# Designing a minibinder for a response regulator receiver domain

The target is a response regulator receiver domain-containing protein from Alphaproteobacteria.

Target sequence: MTIEILYVDDEPDLREVATIALEIDPELHVRACGSGAEALAILETWTPDLVLLDMMMPDMDGPTTHSEIRRRFGSRVPIVYITARAQEHERQHLMSLGALGVIAKPFDAMTLATQVHELVDRV

Starting binder sequence: SMKLKRKEFLKLLRKIVKILQKKGADLGGPVDFEEVFQYVENMTDDELNTLILIHKKFMSQGDPNGSQKFVRFLVLAYRIANQ

Modelled complex:
Amino acid sequence: MTIEILYVDDEPDLREVATIALEIDPELHVRACGSGAEALAILETWTPDLVLLDMMMPDMDGPTTHSEIRRRFGSRVPIVYITARAQEHERQHLMSLGALGVIAKPFDAMTLATQVHELVDRV
Amino acid sequence: SMKLKRKEFLKLLRKIVKILQKKGADLGGPVDFEEVFQYVENMTDDELNTLILIHKKFMSQGDPNGSQKFVRFLVLAYRIANQ
């Protein structure tokens, strides 16, 4: 069984690196997109096992995207934030919004797959 | 041993970078490659094994530019980790 991941980040280099890094784990398959709006469009026809959601994006930021996912699609898809603001207070705030977890930026490409697999295993 | 494997991989990496620089290949923009080599040198054994697997994946895809794409990935990964 393959674990399907939607990675949402407006930076093309981050999408490229994260996809390569995550897919070293043969159980992980990554689909990436560049905006919250694109993520919402993808979710109309595809339900991933996890959304990895960038916090800071132009036009529609992470929390706004999270809120729209919940409004349109309910709470079935776990959401993990990737954020430079990962101090304990900030982490607790995102968890209070219903996040499954938080991954700190800058992320380490060599360990990202392990971090994500551990989070998915909690579901 | 992983110490020997690390030493041999870094030797290979330095050679690949030298060849690619000589060709004028796009390696993800200006970077101090000694810092990139140090980043690889300082990886844990598990991190290094992951990087070696990524290198192998780039080499196995039948792309004549696989080495260039691998080095570009490594440069980007270094920058991301050091932002």
């Amino acid at each position: 069984m393959t674990i399907e991941i939607l990675y949402v980040d407006d930076e093309p280099d981050l999408r490229e690196v994260a996809t390569i890094a995550l897919e070293i784990d043969p159980e992980l398959h990554v689909r990436a997109c560049g905006s919250g709006a694109e993520a919402l469009a993808i979710l109309e026809t595809w339900t991933p096992d996890l959304v990895l959601l960038d916090m800071m994006m132009p036009d529609m930021d992470g929390p706004t995207t999270h809120s729209e996912i919940r409004r349109r699609f309910g709470s079935r898809v776990p959401i993990v934030y990737i954020t430079a603001r990962a101090q304990e207070h900030e982490r607790q705030h995102l968890m209070s919004l219903g996040a499954l977890g938080v991954i700190a930026k800058p992320f380490d490409a060599m360990t990202l797959a392990t971090q994500v697999h551990e989070l998915v295993d909690r579901v | 041993s992983m110490k020997l494997k690390r030493k041999e991989f870094l030797k290979l990496l330095r050679k690949i970078v030298k060849i690619l620089q000589k060709k004028g290949a796009d390696l993800g923009g200006p970077v101090d490659f000694e810092e990139v080599f140090q980043y690889v040198e300082n990886m844990t054994d598990d991190e290094l094994n992951t990087l070696i697997l990524i290198h192998k994946k780039f080499m196995s895809q039948g792309d004549p530019n696989g080495s260039q794409k691998f080095v570009r990935f490594l440069v980007l990964a270094y920058r991301i980790a050091n932002q």

All structures and binding changes described here are computed predictions, not experimental observations.

## The contact faces of helices 3 and 4

Does binding get worse or better with F73V/I80W? Much worse, the prediction says. Both positions lie on binder helix 4, where F73 rests against target V17, I20 and M110, and I80 against target L14, V17 and F107. The variant cannot be placed reliably on the target. Valine may leave a hollow, or tryptophan may crowd its neighbours, but this round cannot separate the two.

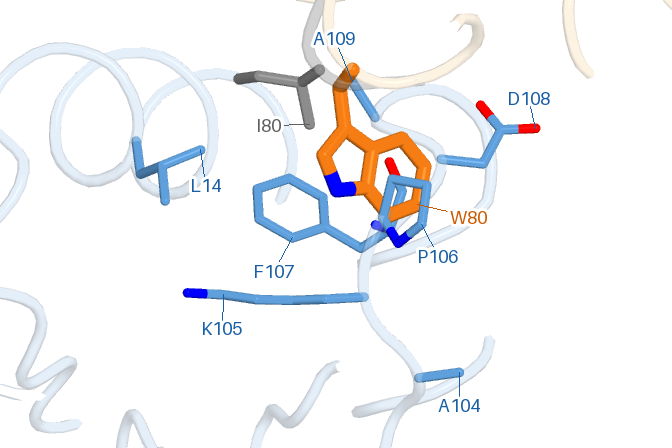
I80W is overlaid on the earlier design's pose near target L14, P106 and F107, with the old side chain gray, the new one orange and target residues blue. Dashes in these pictures mark polar contacts in a single prediction; the text counts only contacts that most of the models share.

What does I54H do to affinity? Predicted affinity rises sharply, and this variant becomes the current lead. On binder helix 3, isoleucine meets only target I24, whereas histidine also reaches I20. Binder F73 meanwhile trades target V17 for A109. The flat ring may fit this hydrophobic stretch of target helix better than a branched side chain does.

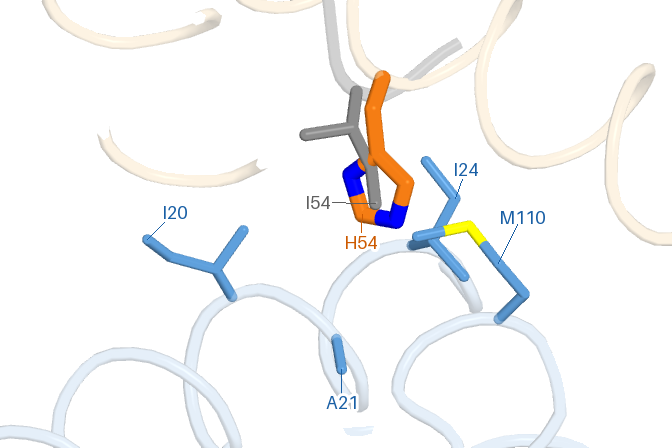
I54H is shown with target I20, A21, I24 and M110.

Does H54I/Q83R bind less or more avidly than the current lead? Far less avidly, as modelled, so H54 stays. Restoring isoleucine gives up the contact with target I20 and returns binder F73 from target A109 to V17. At the binder's tail, Q83 only grazes target L14, while arginine forms a salt bridge with target E11. Given the previous round, the reversal is the likely cause, and the new charge pair does not make up for it.

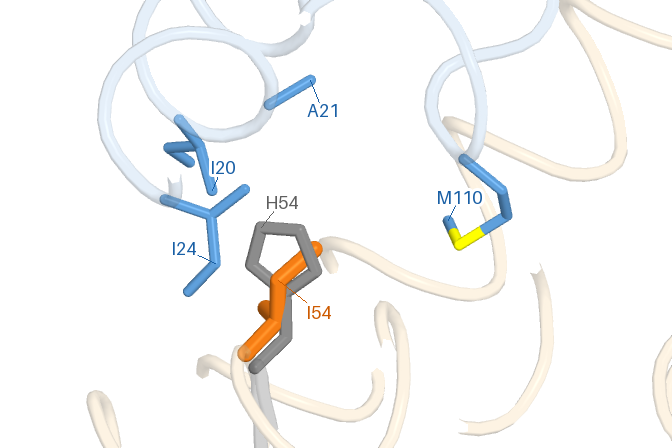
H54I is shown with target I20, A21, I24 and M110.

If L76Q goes into the binder, is the complex more or less stable? It is predicted to be much less stable. L76, on helix 4, lies against target D13 and V17. Glutamine keeps only V17, and binder R72 loses its salt bridge to target E16. A neutral amide seems to replace neither the leucine's packing nor the lost charge pair.

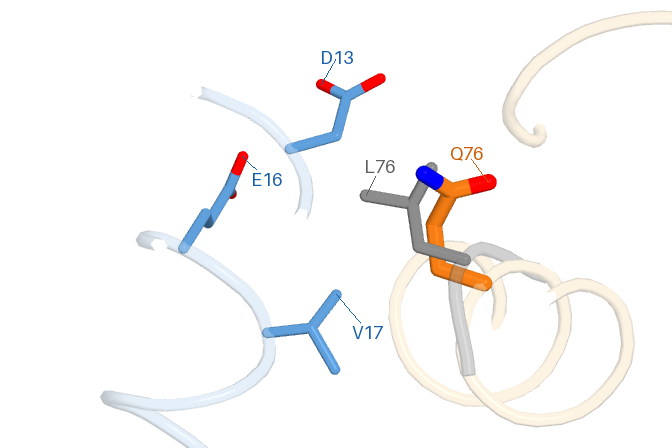
L76Q appears beside target D13, E16 and V17.

Up, down or flat: where does M43F/F73V take binding? Steeply down, by the computation. In the current lead, loop residue M43 touches target M110, and F73 sits among target I20, A109 and M110. The variant has no dependable bound arrangement. Both poor results involving F73V cast suspicion on removing that ring, though each includes another substitution.

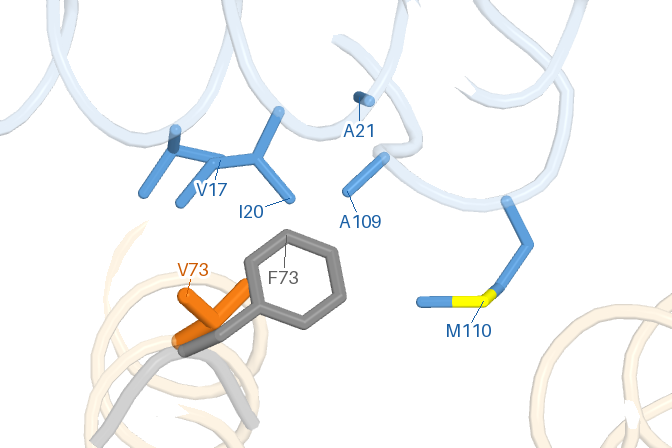
F73V is overlaid on the earlier design's pose among target V17, I20, A109 and M110.

Is binding better or worse with L76I/I80F? It is expected to be far worse. Binder L76 normally meets target D13 and V17, and binder I80 meets target L14, V17 and F107, but the variant's placement is too uncertain to assign contacts. Branching near the backbone at 76, extra bulk at 80, or both could disturb how helix 4 sits.

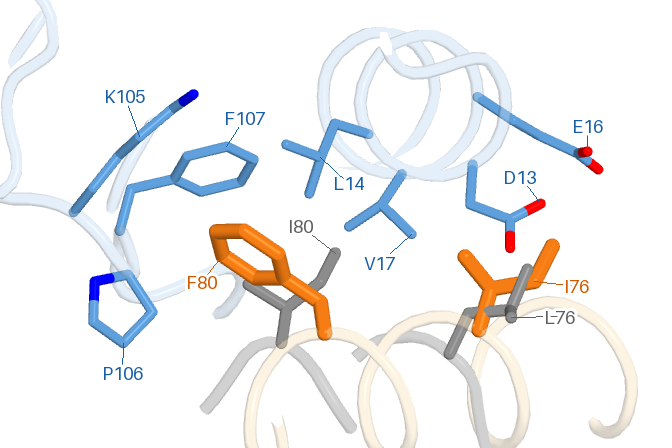
L76I/I80F is shown with target D13, L14, V17 and F107.

## Helix 3 and the target loop

How does E47Q/T50V affect affinity? Computed affinity increases, and both substitutions join H54 in the current lead. Binder E47 holds a negative charge close to target D108. Glutamine removes that charge, hydrogen bonds to D108 and keeps the contact with target M110. Binder T50 touches target I24 and M110, while valine touches only M110. Relief of repulsion is a plausible explanation, but a nonpolar valine beside methionine may also contribute.

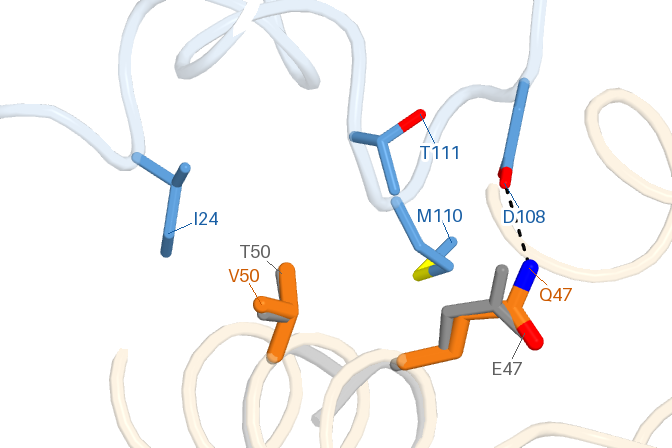
E47Q/T50V is shown with target I24, D108, M110 and T111.

## Outlying positions and the acidic patch

Does the N42D variant hold the target less or more avidly? About equally avidly, in the prediction, so it is not kept. Neither asparagine nor aspartate makes a lasting target contact from this spot on binder helix 2, which may be why the added charge matters little.

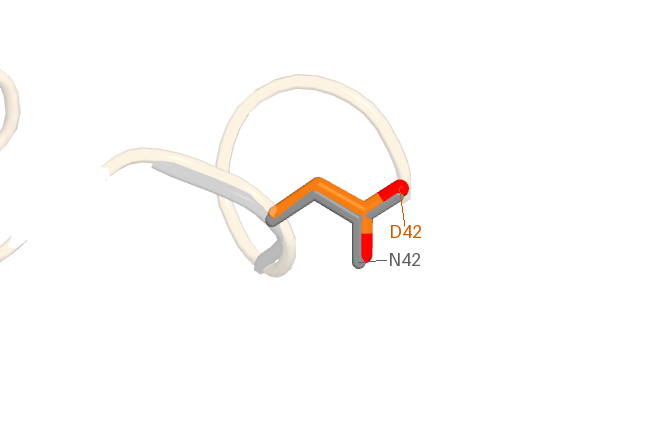
N42D is shown with no target residue close enough to draw.

Would L76K make the complex more or less stable? Modelled stability is about the same, and leucine stays. Lysine preserves the packing against target D13 and V17 and adds salt bridges to target D13 and E16, but binder R72 loses its own bridge to E16. Unlike glutamine, lysine offers a long hydrocarbon stem with a charged tip, which may let gains balance losses.

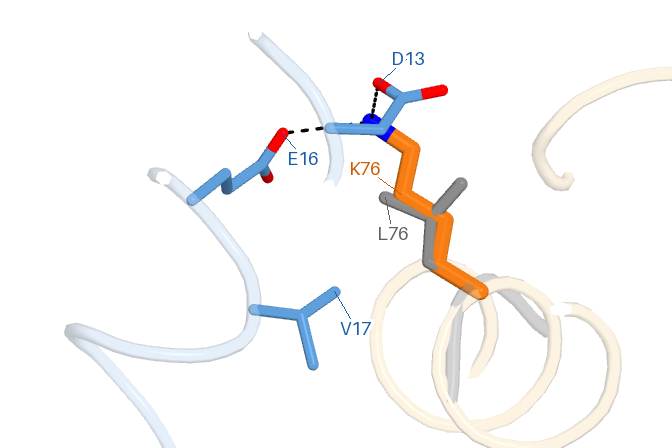
L76K appears beside target D13, E16 and V17.

Does I19E send binding up, down or nowhere? Up, according to the prediction, and E19 enters the current lead. This position on binder helix 1 makes no persistent contact with the target before or after the substitution, so the contacts do not explain the gain.

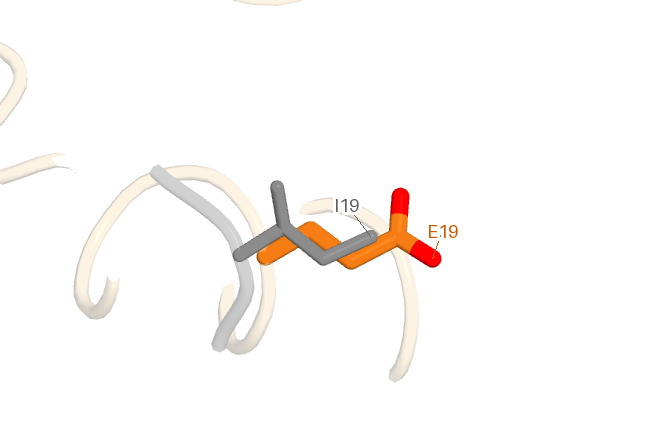
I19E is shown with no target residue within drawing range.

With E19 in place, does L76K make binding worse or better? Most likely neither, the computation says, and it is not adopted. Lysine covers target D13 and V17 as leucine does, also lies against E16, and pairs with both acids. Binder V50 gains target I24, but binder R72 loses its bridge to E16 and binder F73 loses target A109. Again the contacts seem to be redistributed without net benefit.

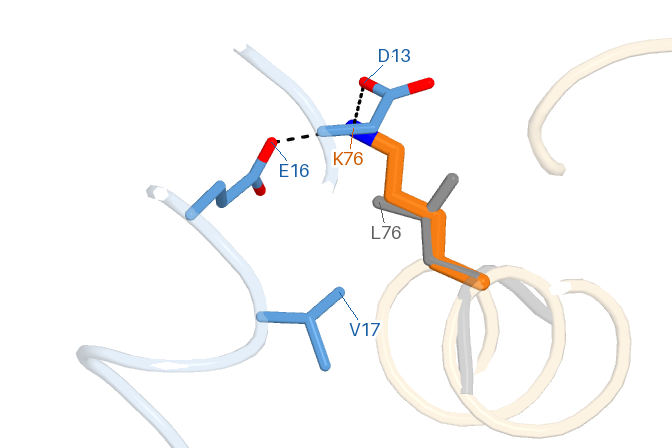
L76K is drawn with target D13, E16 and V17.

## Along helix 4

What is the effect of F73N on affinity? Predicted affinity falls steeply. The phenylalanine ring nestles among target I20, A109 and M110, and with asparagine no trustworthy binding geometry emerges. This substitution stands alone, so it isolates the importance of F73. A small polar side chain probably cannot fill this hydrophobic space, and a need for bulk also fits the rounds with valine.

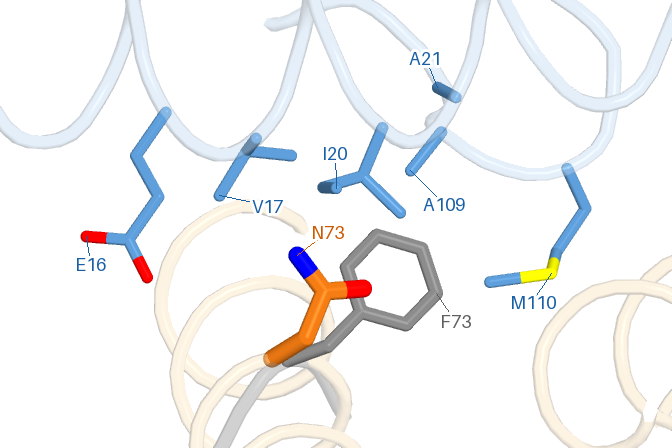
F73N is shown among target V17, I20, A21, A109 and M110.

Is R72Y a less or more avid binder than the current lead? Much less avid, as computed. Arginine forms a salt bridge with target E16, whereas tyrosine merely leans against it. Contact alone appears insufficient here: the exposed acid seems to want a positive partner.

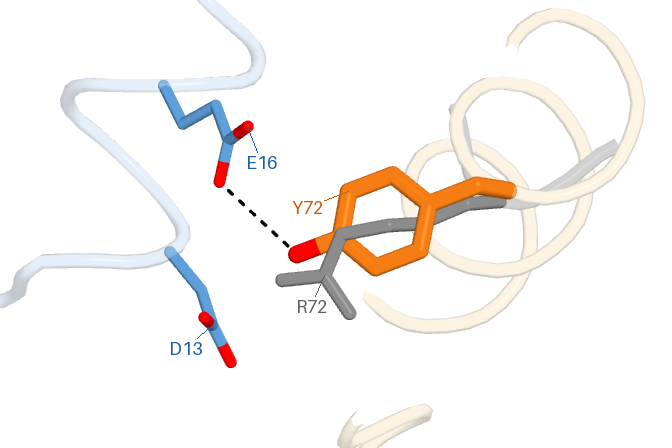
R72Y appears beside target D13 and E16.

With I80F in the binder, is the complex more or less stable? About equally stable, by prediction, so isoleucine remains. I80 touches target L14 and V17, and phenylalanine keeps only L14. Elsewhere, binder R72 gains a salt bridge to target D13, and binder F73 picks up target V17 and A21, perhaps compensating. This tolerance suggests that the earlier L76I/I80F result stems from L76I or the combination, although the lead has changed since then.

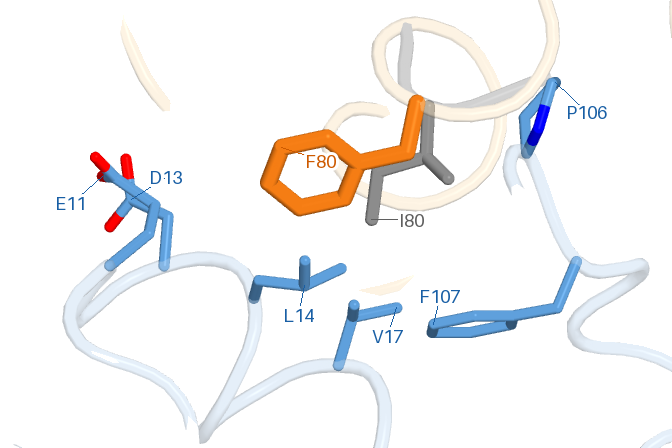
I80F is shown with target L14, V17, P106 and F107.

Is binding up, down or flat with R72K/L76K? Flat, in the model, and the current lead stands. Lysine at 72 gives up arginine's bridge to target E16 and finds no steady partner, while binder F73 loses target A109. Lysine at 76 retains leucine's contacts, reaches target E16 and forms salt bridges with it and D13. Set beside R72Y, this suggests that the acidic patch needs a positive charge, which either position can supply.

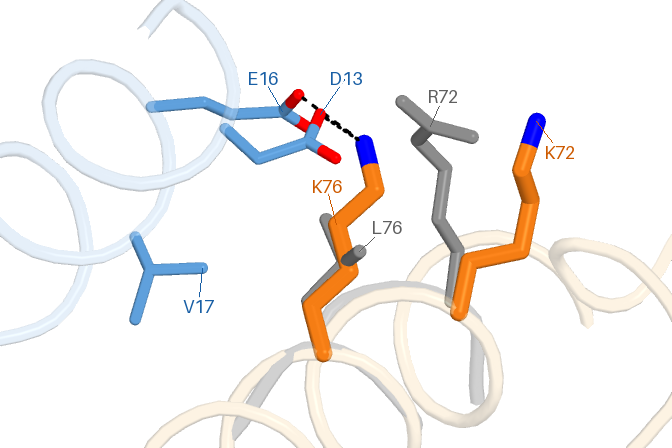
R72K/L76K is drawn with target D13, E16 and V17.

How does affinity respond to K23A/L76K? No discernible change is predicted, and neither substitution is kept. Position 23, on binder helix 1, has no regular target contact as lysine or alanine. K76 keeps leucine's packing on target D13 and V17, adds E16 and bridges to both acids. Binder R72 loses its bridge to E16 and binder V50 gains target I24, in what looks like another even exchange.

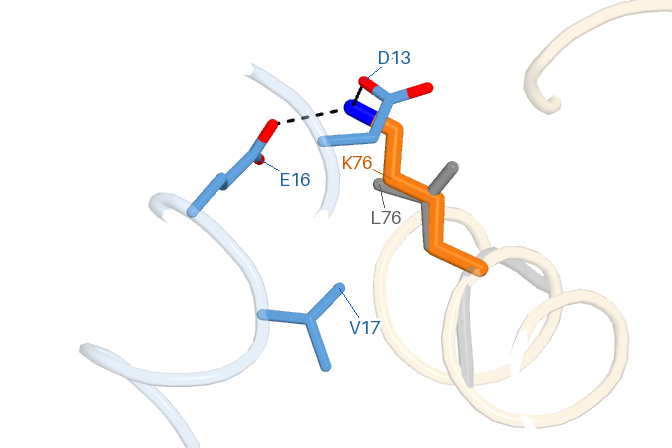
L76K is shown next to target D13, E16 and V17.

## The whole interface

The best design overall carries I19E/E47Q/T50V/I54H. It is predicted to bind far better than the starting design, and its interface is modelled with confidence.

Final binder sequence: SMKLKRKEFLKLLRKIVKELQKKGADLGGPVDFEEVFQYVENMTDDQLNVLILHHKKFMSQGDPNGSQKFVRFLVLAYRIANQ

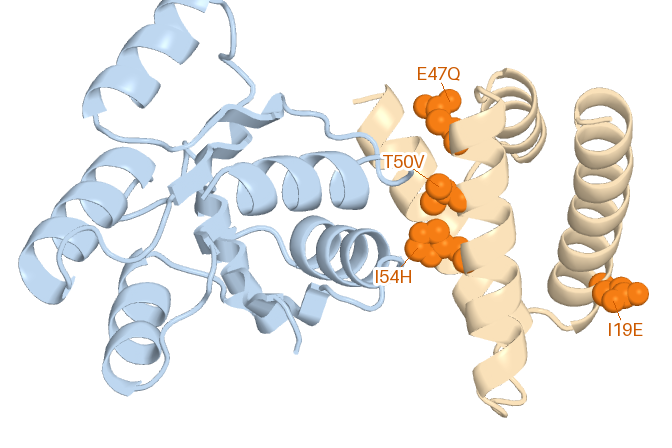
The final complex is shown with the target pale blue, the binder pale orange and the side chains of I19E/E47Q/T50V/I54H as orange spheres.

What does this target want from a binder? The predictions favor close coverage of its hydrophobic surface, with a large nonpolar side chain such as phenylalanine at binder position 73, against target I20, A109 and M110. They prefer histidine to isoleucine at binder position 54, where it spans target I20 and I24. Around these, binder M43, V50 and L51 meet target M110, while binder L53 and F58 cover target I24 and I20, respectively. Binder K57 hydrogen bonds to the backbone of target E23. None of these surrounding contacts is tested alone. Binder position 80, beside target L14, accepts isoleucine or phenylalanine.

Near the target's acids, the predictions favor a positive partner for target E16, supplied by binder R72 or K76, and either leucine or lysine at 76 to cover target D13 and V17. They also favor neutral binder Q47 beside target D108, tested only together with V50, and glutamate at binder position 19 for reasons the contacts leave open.

The predictions argue against a small side chain at binder position 73, glutamine at 76, and leaving target E16 without a charged partner. I80W, M43F and L76I warrant caution, though each appears only in a pair. An added salt bridge brings no expected gain when it simply displaces one the binder already has.